Client: The target is a rhodanese-like protein from Rubinisphaera: MQTINRQQARELIDNEPDLAVVEVLNQEEYADFHLPRAEHVPYGDQFDQQIEQKFSDKTRPMLVYCKNTECPASDKAASRLDELGYRSVFDYEAGKVDWKEAGLPVER

My starting antibody Fv, numbered sequentially along each chain, is: VH: QVQLQQSGPELVKPGASVKMSCKASGYTSTYYDIGWVKQRTGQGLEWIGEINMNTGKIYYNEKFKDKATLTADKSSNTAYMQLSSLTSEDSAVYFCARIDLLKRGAMDYWGQGTTVTVSS VL: DIELTQSPASLSASVGETVTITCRASGNIDDLLAWYQQKQGKSPQLLVYKASTLADGVPSRFSGSGSGTQYSLKINSLQPEDFGSYYCQHLAGAYGITFGGGTKLEIK

This is the structural model for those sequences.
Amino acid sequence: MQTINRQQARELIDNEPDLAVVEVLNQEEYADFHLPRAEHVPYGDQFDQQIEQKFSDKTRPMLVYCKNTECPASDKAASRLDELGYRSVFDYEAGKVDWKEAGLPVER
Amino acid sequence: QVQLQQSGPELVKPGASVKMSCKASGYTSTYYDIGWVKQRTGQGLEWIGEINMNTGKIYYNEKFKDKATLTADKSSNTAYMQLSSLTSEDSAVYFCARIDLLKRGAMDYWGQGTTVTVSS
Amino acid sequence: DIELTQSPASLSASVGETVTITCRASGNIDDLLAWYQQKQGKSPQLLVYKASTLADGVPSRFSGSGSGTQYSLKINSLQPEDFGSYYCQHLAGAYGITFGGGTKLEIK
Repeated sequence: MQTINRQQARELIDNEPDLAVVEVLNQEEYADFHLPRAEHVPYGDQFDQQIEQKFSDKTRPMLVYCKNTECPASDKAASRLDELGYRSVFDYEAGKVDWKEAGLPVER
Repeated sequence: QVQLQQSGPELVKPGASVKMSCKASGYTSTYYDIGWVKQRTGQGLEWIGEINMNTGKIYYNEKFKDKATLTADKSSNTAYMQLSSLTSEDSAVYFCARIDLLKRGAMDYWGQGTTVTVSS
Repeated sequence: DIELTQSPASLSASVGETVTITCRASGNIDDLLAWYQQKQGKSPQLLVYKASTLADGVPSRFSGSGSGTQYSLKINSLQPEDFGSYYCQHLAGAYGITFGGGTKLEIK
């Protein structure tokens, strides 16, 4: 997996229609707000099953994020995706708070 | 301008090892791997493996996992491939290519090839 | 493991003709297929990726099509620079990259 910044995350989301965008926080965080196009797959005991069921093409580019730089879930999720054989994994380390504070659009 | 510059031809004896290089320039490596491809004279293309220059993550073709060793030096933007225990079956042109992770592994730029000749 | 079978193995054609080269996969590859051109003594060059998307700078006389297990590269109105060898390629996540056996296109 590769760590990316806000500018790289924005460029991928805007320009790559095949990109999978995944929030790995709990349902309450996802429902509050999330990045454009984001799908919800919480990191935890069911993560492997849910990811493989939802994203069976392991060549598909994937962007994962959580809340902020203090949230370890996106790094853990990105590392797990590498272990599961996903070839193109990007970790937006600054997370959705950084995105929202920069004035970028969010979804609810 | 994307360029992949490979090291020069190698004439080597059976049982030896050879290490070749692929220097990448003109792009940011975030979205790309460097792949290695074998082509014997008059024959088709075989994927050997690929390496991510940023993370060091490597994928090998199972056929080549005991023959080839992939490494990279991020500071010089150079990928390396070492071939060990050479036999006449290893005589070939070896290409490096840029693998586009956003285009599902398409190889959009290729080096010029390194010719390896294994002779007794 | 997926095998790629190209046909024909060789083909003769005149400038101005239209030719079609095929690539058959041993199982469904979901459009994860690329096409390359290799001129004698040169490196391969990407023509098509994701079955039908033309790579940058490739003339529009080239087109890719197909789905499932059956894929084709069509070259309309052959030019002198189009003669050479053509290869299909598939990427299968953790199994890596596979090439077809090639098709040699010769001038008549």

Consultant: All the structures and outcomes here are model predictions, untested by experiment.

Client: Do VL A92G and G93T together make the binder stick better?

Consultant: No, predicted binding stays roughly where it was, so the start remains the running best. In CDR-L3, the backbone hydrogen bond to target R87 passes from position 93 to 92, and T93 rests against target K58. VH Y59 loses R87 and VL L91 loses target T59, so gains and losses may cancel.

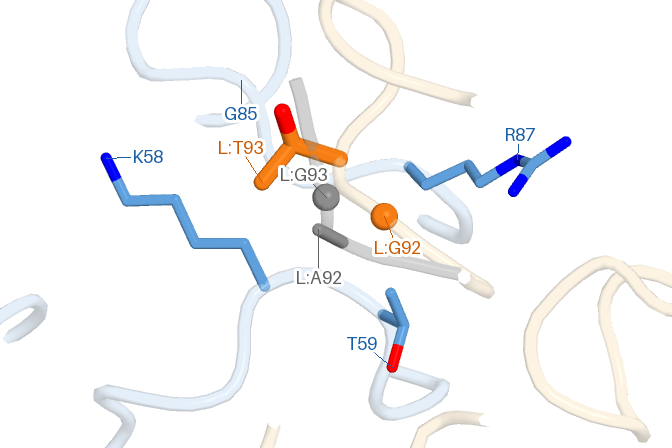
VL A92G and G93T with target K58, T59, G85 and R87, with old side chains gray, new ones orange and target residues blue. Each close-up shows one of several predicted models, with close polar atoms joined by dashes; the text counts only contacts that most of the models share.

Client: Explain what VH Y31I with N52S does to binding.

Consultant: The pair severely impairs predicted binding. Y31 in CDR-H1 lies against target L12 and F90, while N52 only grazes target Q2. The variant has no reliable pose, but losing an aromatic ring from that hydrophobic patch is a plausible cause.

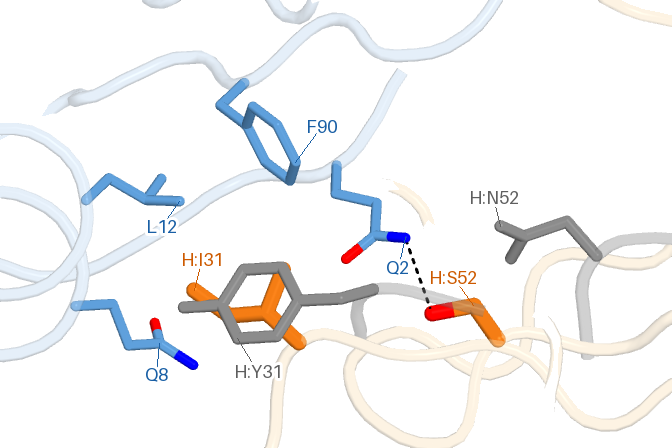
VH Y31I and N52S with target Q2, Q8, L12 and F90.

Client: Is the VH Y31D, N54A, L101S variant worse than the running best?

Consultant: Yes, it is predicted to be far worse, with no dependable placement. Aspartate brings charge to the hydrophobic patch, and alanine cannot keep N54's hydrogen bond to target Q2. L101 bonds to target S88 through its backbone, so serine's effect is less clear.

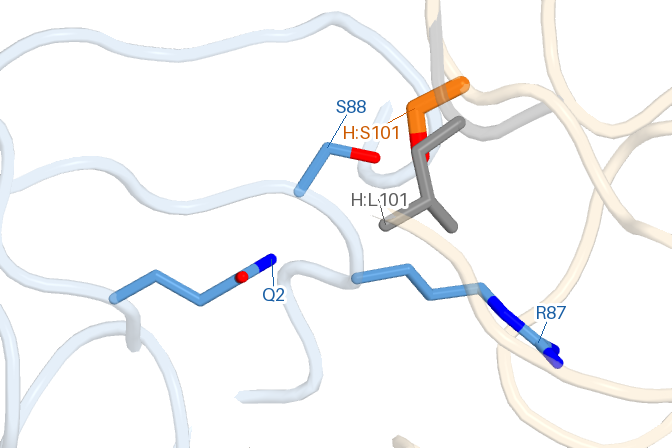
VH L101S, laid onto the earlier pose, with target Q2, R87 and S88.

Client: Is it true that VH L101Y with L102Y would leave binding unaffected?

Consultant: No, predicted binding drops sharply, and the pose becomes uncertain. In CDR-H3, L101 bonds to target S88 and L102 nestles among target L12, E16, P61 and F90. Two tyrosines may be too bulky here.

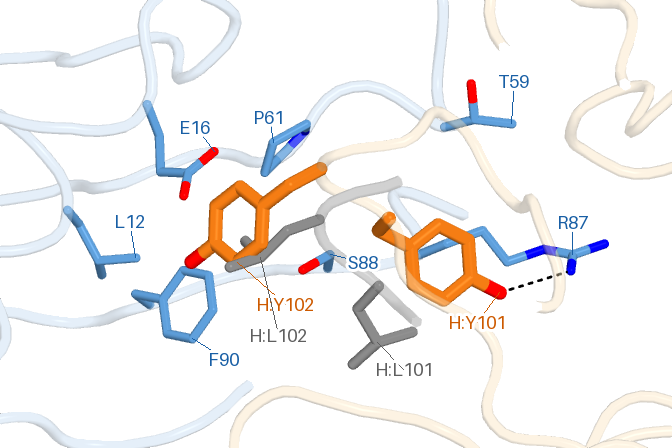
VH L101Y and L102Y with target L12, E16, T59, P61, R87, S88 and F90.

Client: Identify the impact of VH E50Y with Y59W.

Consultant: Computed binding strength decreases greatly, leaving no trustworthy pose. Both CDR-H2 residues meet target R87, E50 through a salt bridge and Y59 by packing. Removing the acid while enlarging both side chains probably spoils the arginine's fit.

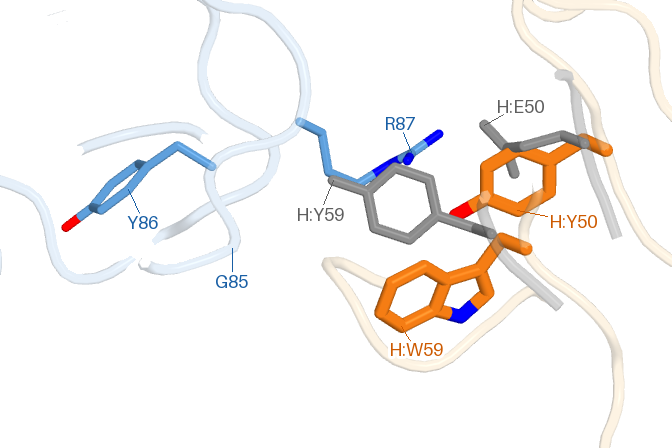
VH E50Y and Y59W with target G85, Y86 and R87.

Client: Does VL G93L improve binding?

Consultant: No, predicted binding is worse. Leucine leans on target R87, but glycine's backbone hydrogen bond to it disappears, as does packing by VH Y59 and VL L91. VH L101 reaches R87 and VH K57 pairs with target D82, apparently without compensating.

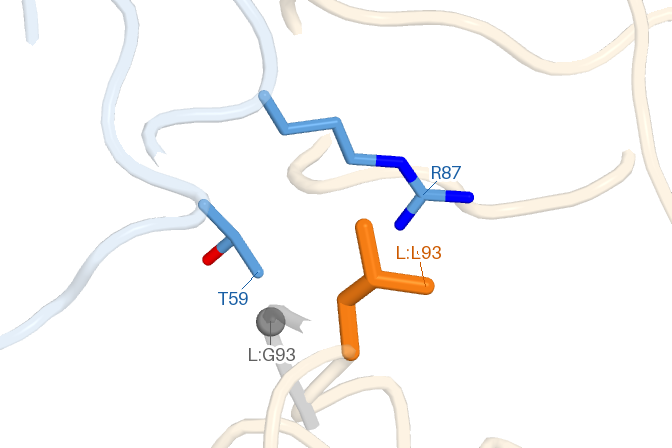
VL G93L with target T59 and R87.

Client: What does VH Y59R with VL L91W and G93R do?

Consultant: It badly impairs modelled binding, and no convincing pose emerges. VH Y59 and VL G93 both contact target R87, so arginines there may repel it. Tryptophan could also crowd target T59, where VL L91 sits.

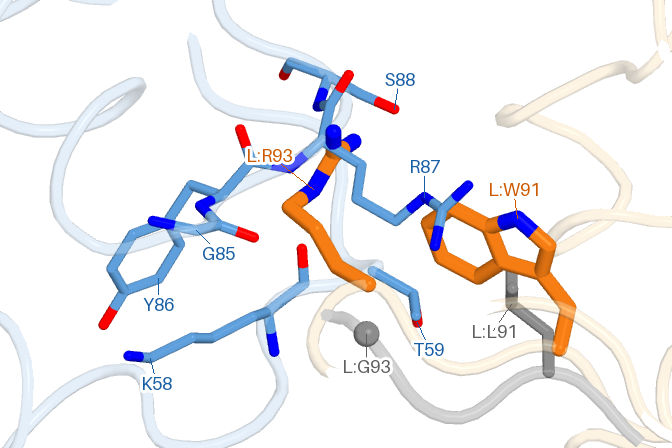
VL L91W and G93R, laid onto the earlier pose, with target K58, T59, G85, Y86, R87 and S88.

Client: Is VH T30Q worse than the running best?

Consultant: Yes, it is predicted to be worse. Glutamine keeps the backbone hydrogen bond to target Q2 and adds one to target Q8. However, VH N54 loses its bond to Q2 and VL L91 leaves target T59, so the extra reach may cost more than it earns.

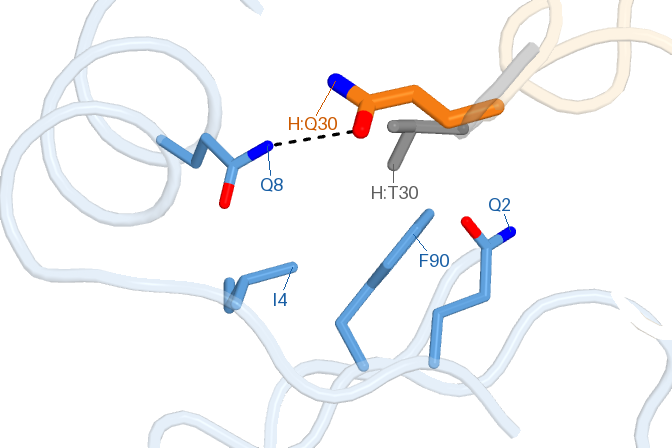
VH T30Q with target Q2, I4, Q8 and F90.

Client: Would VL L32Y with G96Q leave binding unaffected?

Consultant: No, expected binding falls steeply, with the pose unresolved. L32 only brushes target D57 and T59, and G96 skims target R87. Such light contact need not mean there is room for larger side chains.

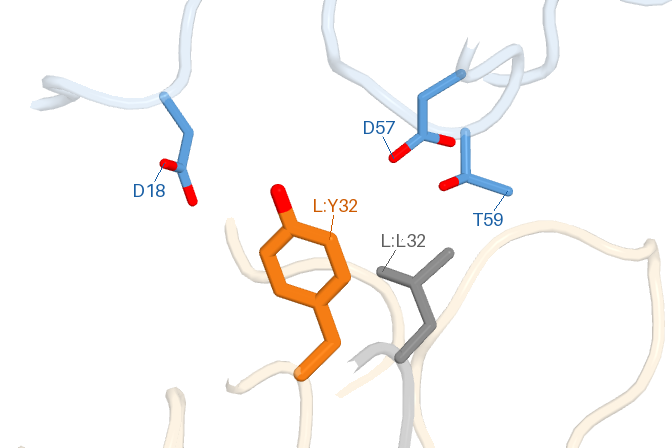
VL L32Y with target D18, D57 and T59.

Client: What is the impact of VH Y59V with L102W?

Consultant: Predicted binding strength decreases. Valine loses tyrosine's contact with target R87, while tryptophan keeps target L12, E16 and P61 but trades F90 for L19. Elsewhere, VH K57 gains a salt bridge to target D82, and VL K50 loses its own to target D18. Either mutation could be responsible.

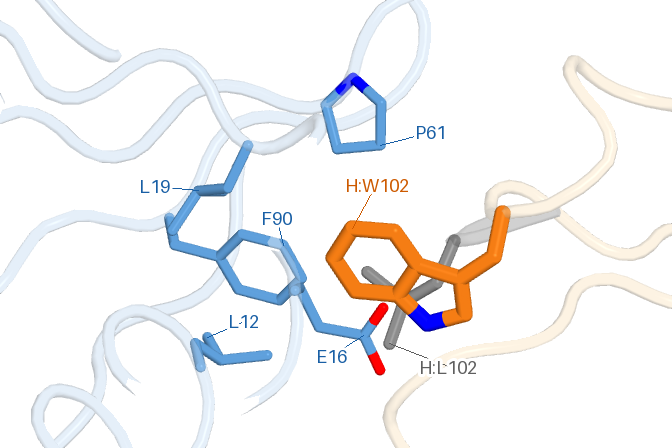
VH L102W with target L12, E16, L19, P61 and F90.

Client: Do VH Y31F, D33N and R104N make the binder stick better?

Consultant: Yes, predicted binding improves greatly, and this becomes the running best. The pose shifts, and F31 covers target Q8 and E11 as well as L12 and F90. R104 had salt bridges to target D18 and D57 but sat near the like charge of target R60. Neutral N104 instead hydrogen-bonds to target S88 and the T59 backbone.

N33 has no steady contact, and VH E50 and Y59 let go of target R87. Broader packing and relief of repulsion may explain the gain, but no single mutation can take the credit.

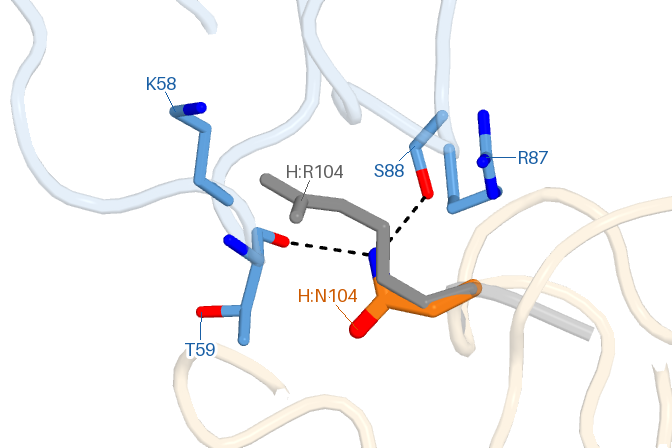
VH R104N, with the old binder laid onto the new pose, and target K58, T59, R87 and S88.

Client: Explain what VH F31G with VL D30F does.

Consultant: It greatly impairs predicted binding. Glycine gives up the ring's packing and hardly reaches target Q2 and F90. VL F30 still touches target K58, but without aspartate's complementary charge. Both changes could hurt.

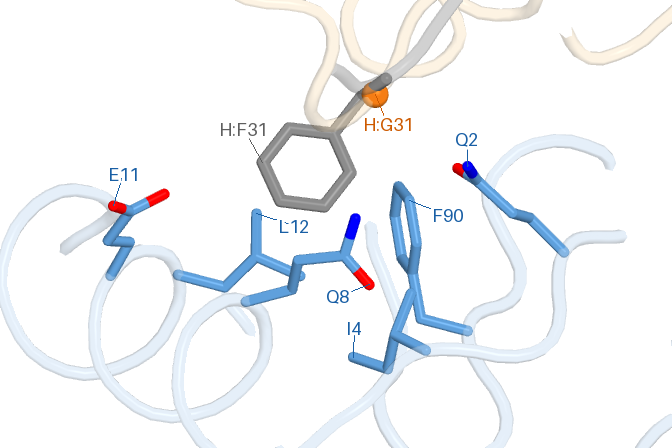
VH F31G with target Q2, I4, Q8, E11, L12 and F90.

Client: Is VH A106E with VL A92G worse than the running best?

Consultant: Yes, the prediction is worse. Neither residue at VH 106 has a steady target contact, and VL 92 keeps its backbone bond to target R87. The pose shifts, moving VH F31 off target E11 toward Q2 and I4, but the mutated residues' own contacts don't explain the decline.

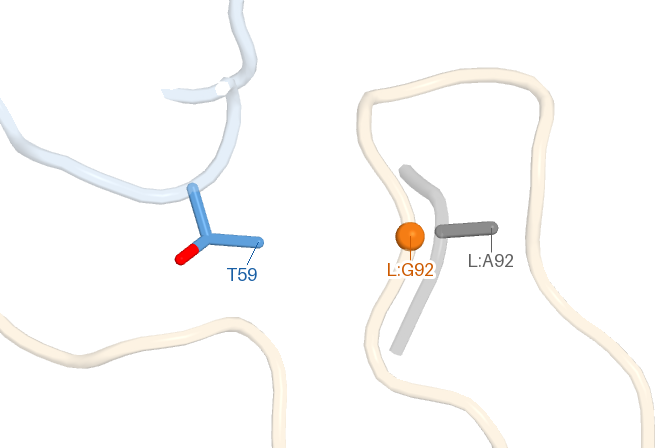
VL A92G, with the old binder laid onto the new pose, and target T59.

Client: Is it true that VL G93T alone would leave binding unaffected?

Consultant: No, predicted binding rises, making this the running best. Glycine now scarcely touches target R87, whereas threonine packs against it, and VH E50 regains its salt bridge there. Earlier, leucine here was worse and threonine with A92G made no difference, but those variants began from another pose, where G93 had a hydrogen bond to lose. The benefit probably depends on that context.

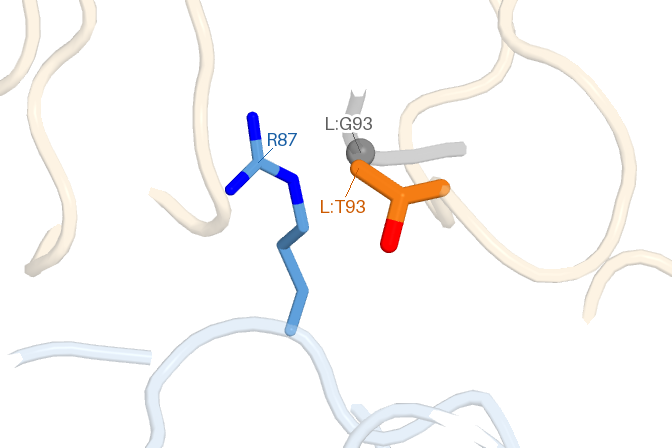
VL G93T with target R87.

Client: Identify the impact of VH M53L with I99A.

Consultant: Computed binding strength increases, and both are carried into the running best. Position 53 has no steady target contact before or after, and position 99 still only grazes target R87. VH N104 gains packing on R87, so the effect may be indirect, but the contacts say little more.

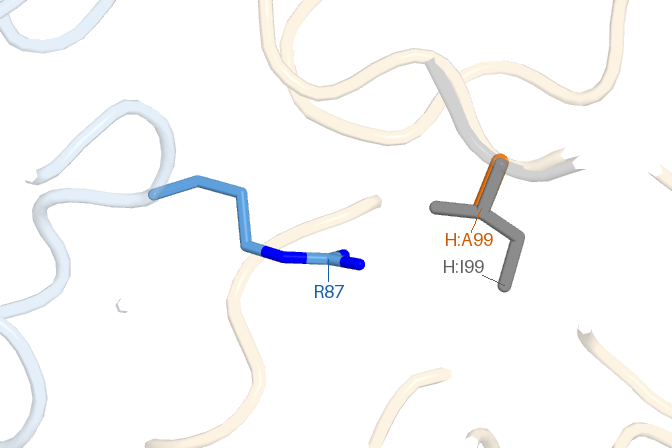
VH I99A with target R87.

Client: Does VL L32W make the binder stick better?

Consultant: No, predicted binding is far worse. Leucine lies against target K58 and T59. Tryptophan hydrogen-bonds to T59 but leaves K58, and VH N104 loses its bonds to T59 and S88. The large ring seems to disturb that network, consistent with the earlier variant containing L32Y.

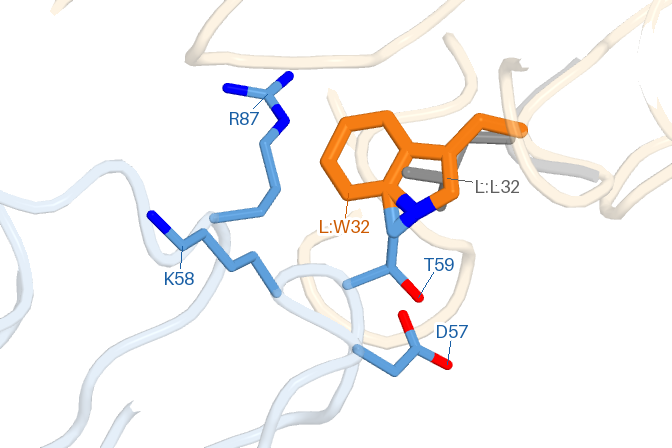
VL L32W, with the old binder laid onto the new pose, and target D57, K58, T59 and R87.

Client: Which design is best overall, and what does this target want?

Consultant: The best carries VH Y31F, D33N, M53L, I99A and R104N with VL G93T. It has a confidently modelled interface and is predicted to bind far better than the start: VH: QVQLQQSGPELVKPGASVKMSCKASGYTSTFYNIGWVKQRTGQGLEWIGEINLNTGKIYYNEKFKDKATLTADKSSNTAYMQLSSLTSEDSAVYFCARADLLKNGAMDYWGQGTTVTVSS VL: DIELTQSPASLSASVGETVTITCRASGNIDDLLAWYQQKQGKSPQLLVYKASTLADGVPSRFSGSGSGTQYSLKINSLQPEDFGSYYCQHLATAYGITFGGGTKLEIK

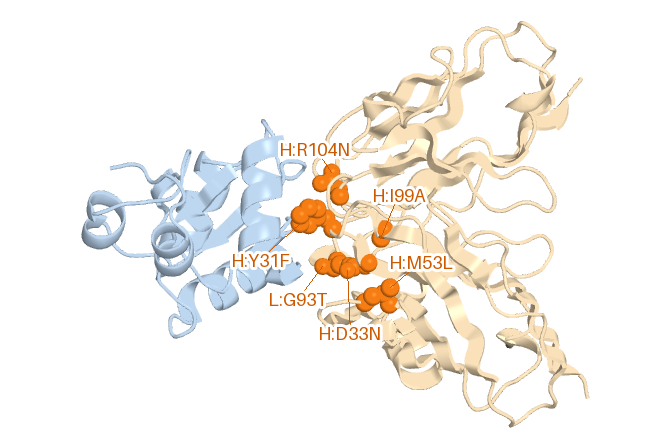
The final complex, with the target pale blue, the binder pale orange and side chains that differ from the start as orange spheres.

The predictions favor hydrophobic cover for target L12 and F90, from an aromatic ring at VH 31 and leucine at VH 102, with VH L101 also against F90. Beside that patch, they favor threonine at VH 30, bonding to target Q2 and Q8, and neutral, polar asparagine at VH 104 for target T59 and S88.

Target R87 appears to suit an acid at VH 50 and compact threonine at VL 93, while target K58 pairs with VL D30 and rests against VL L32. VH Y59 ends up hydrogen-bonded to target M1 and D82.

The predictions argue against removing the ring at VH 31, adding bulk at VL 32 or VH 101 and 102, and placing positive charge near target R87, though much of that evidence comes from combined mutations. They also warn against adding a hydrogen bond at the expense of those around it.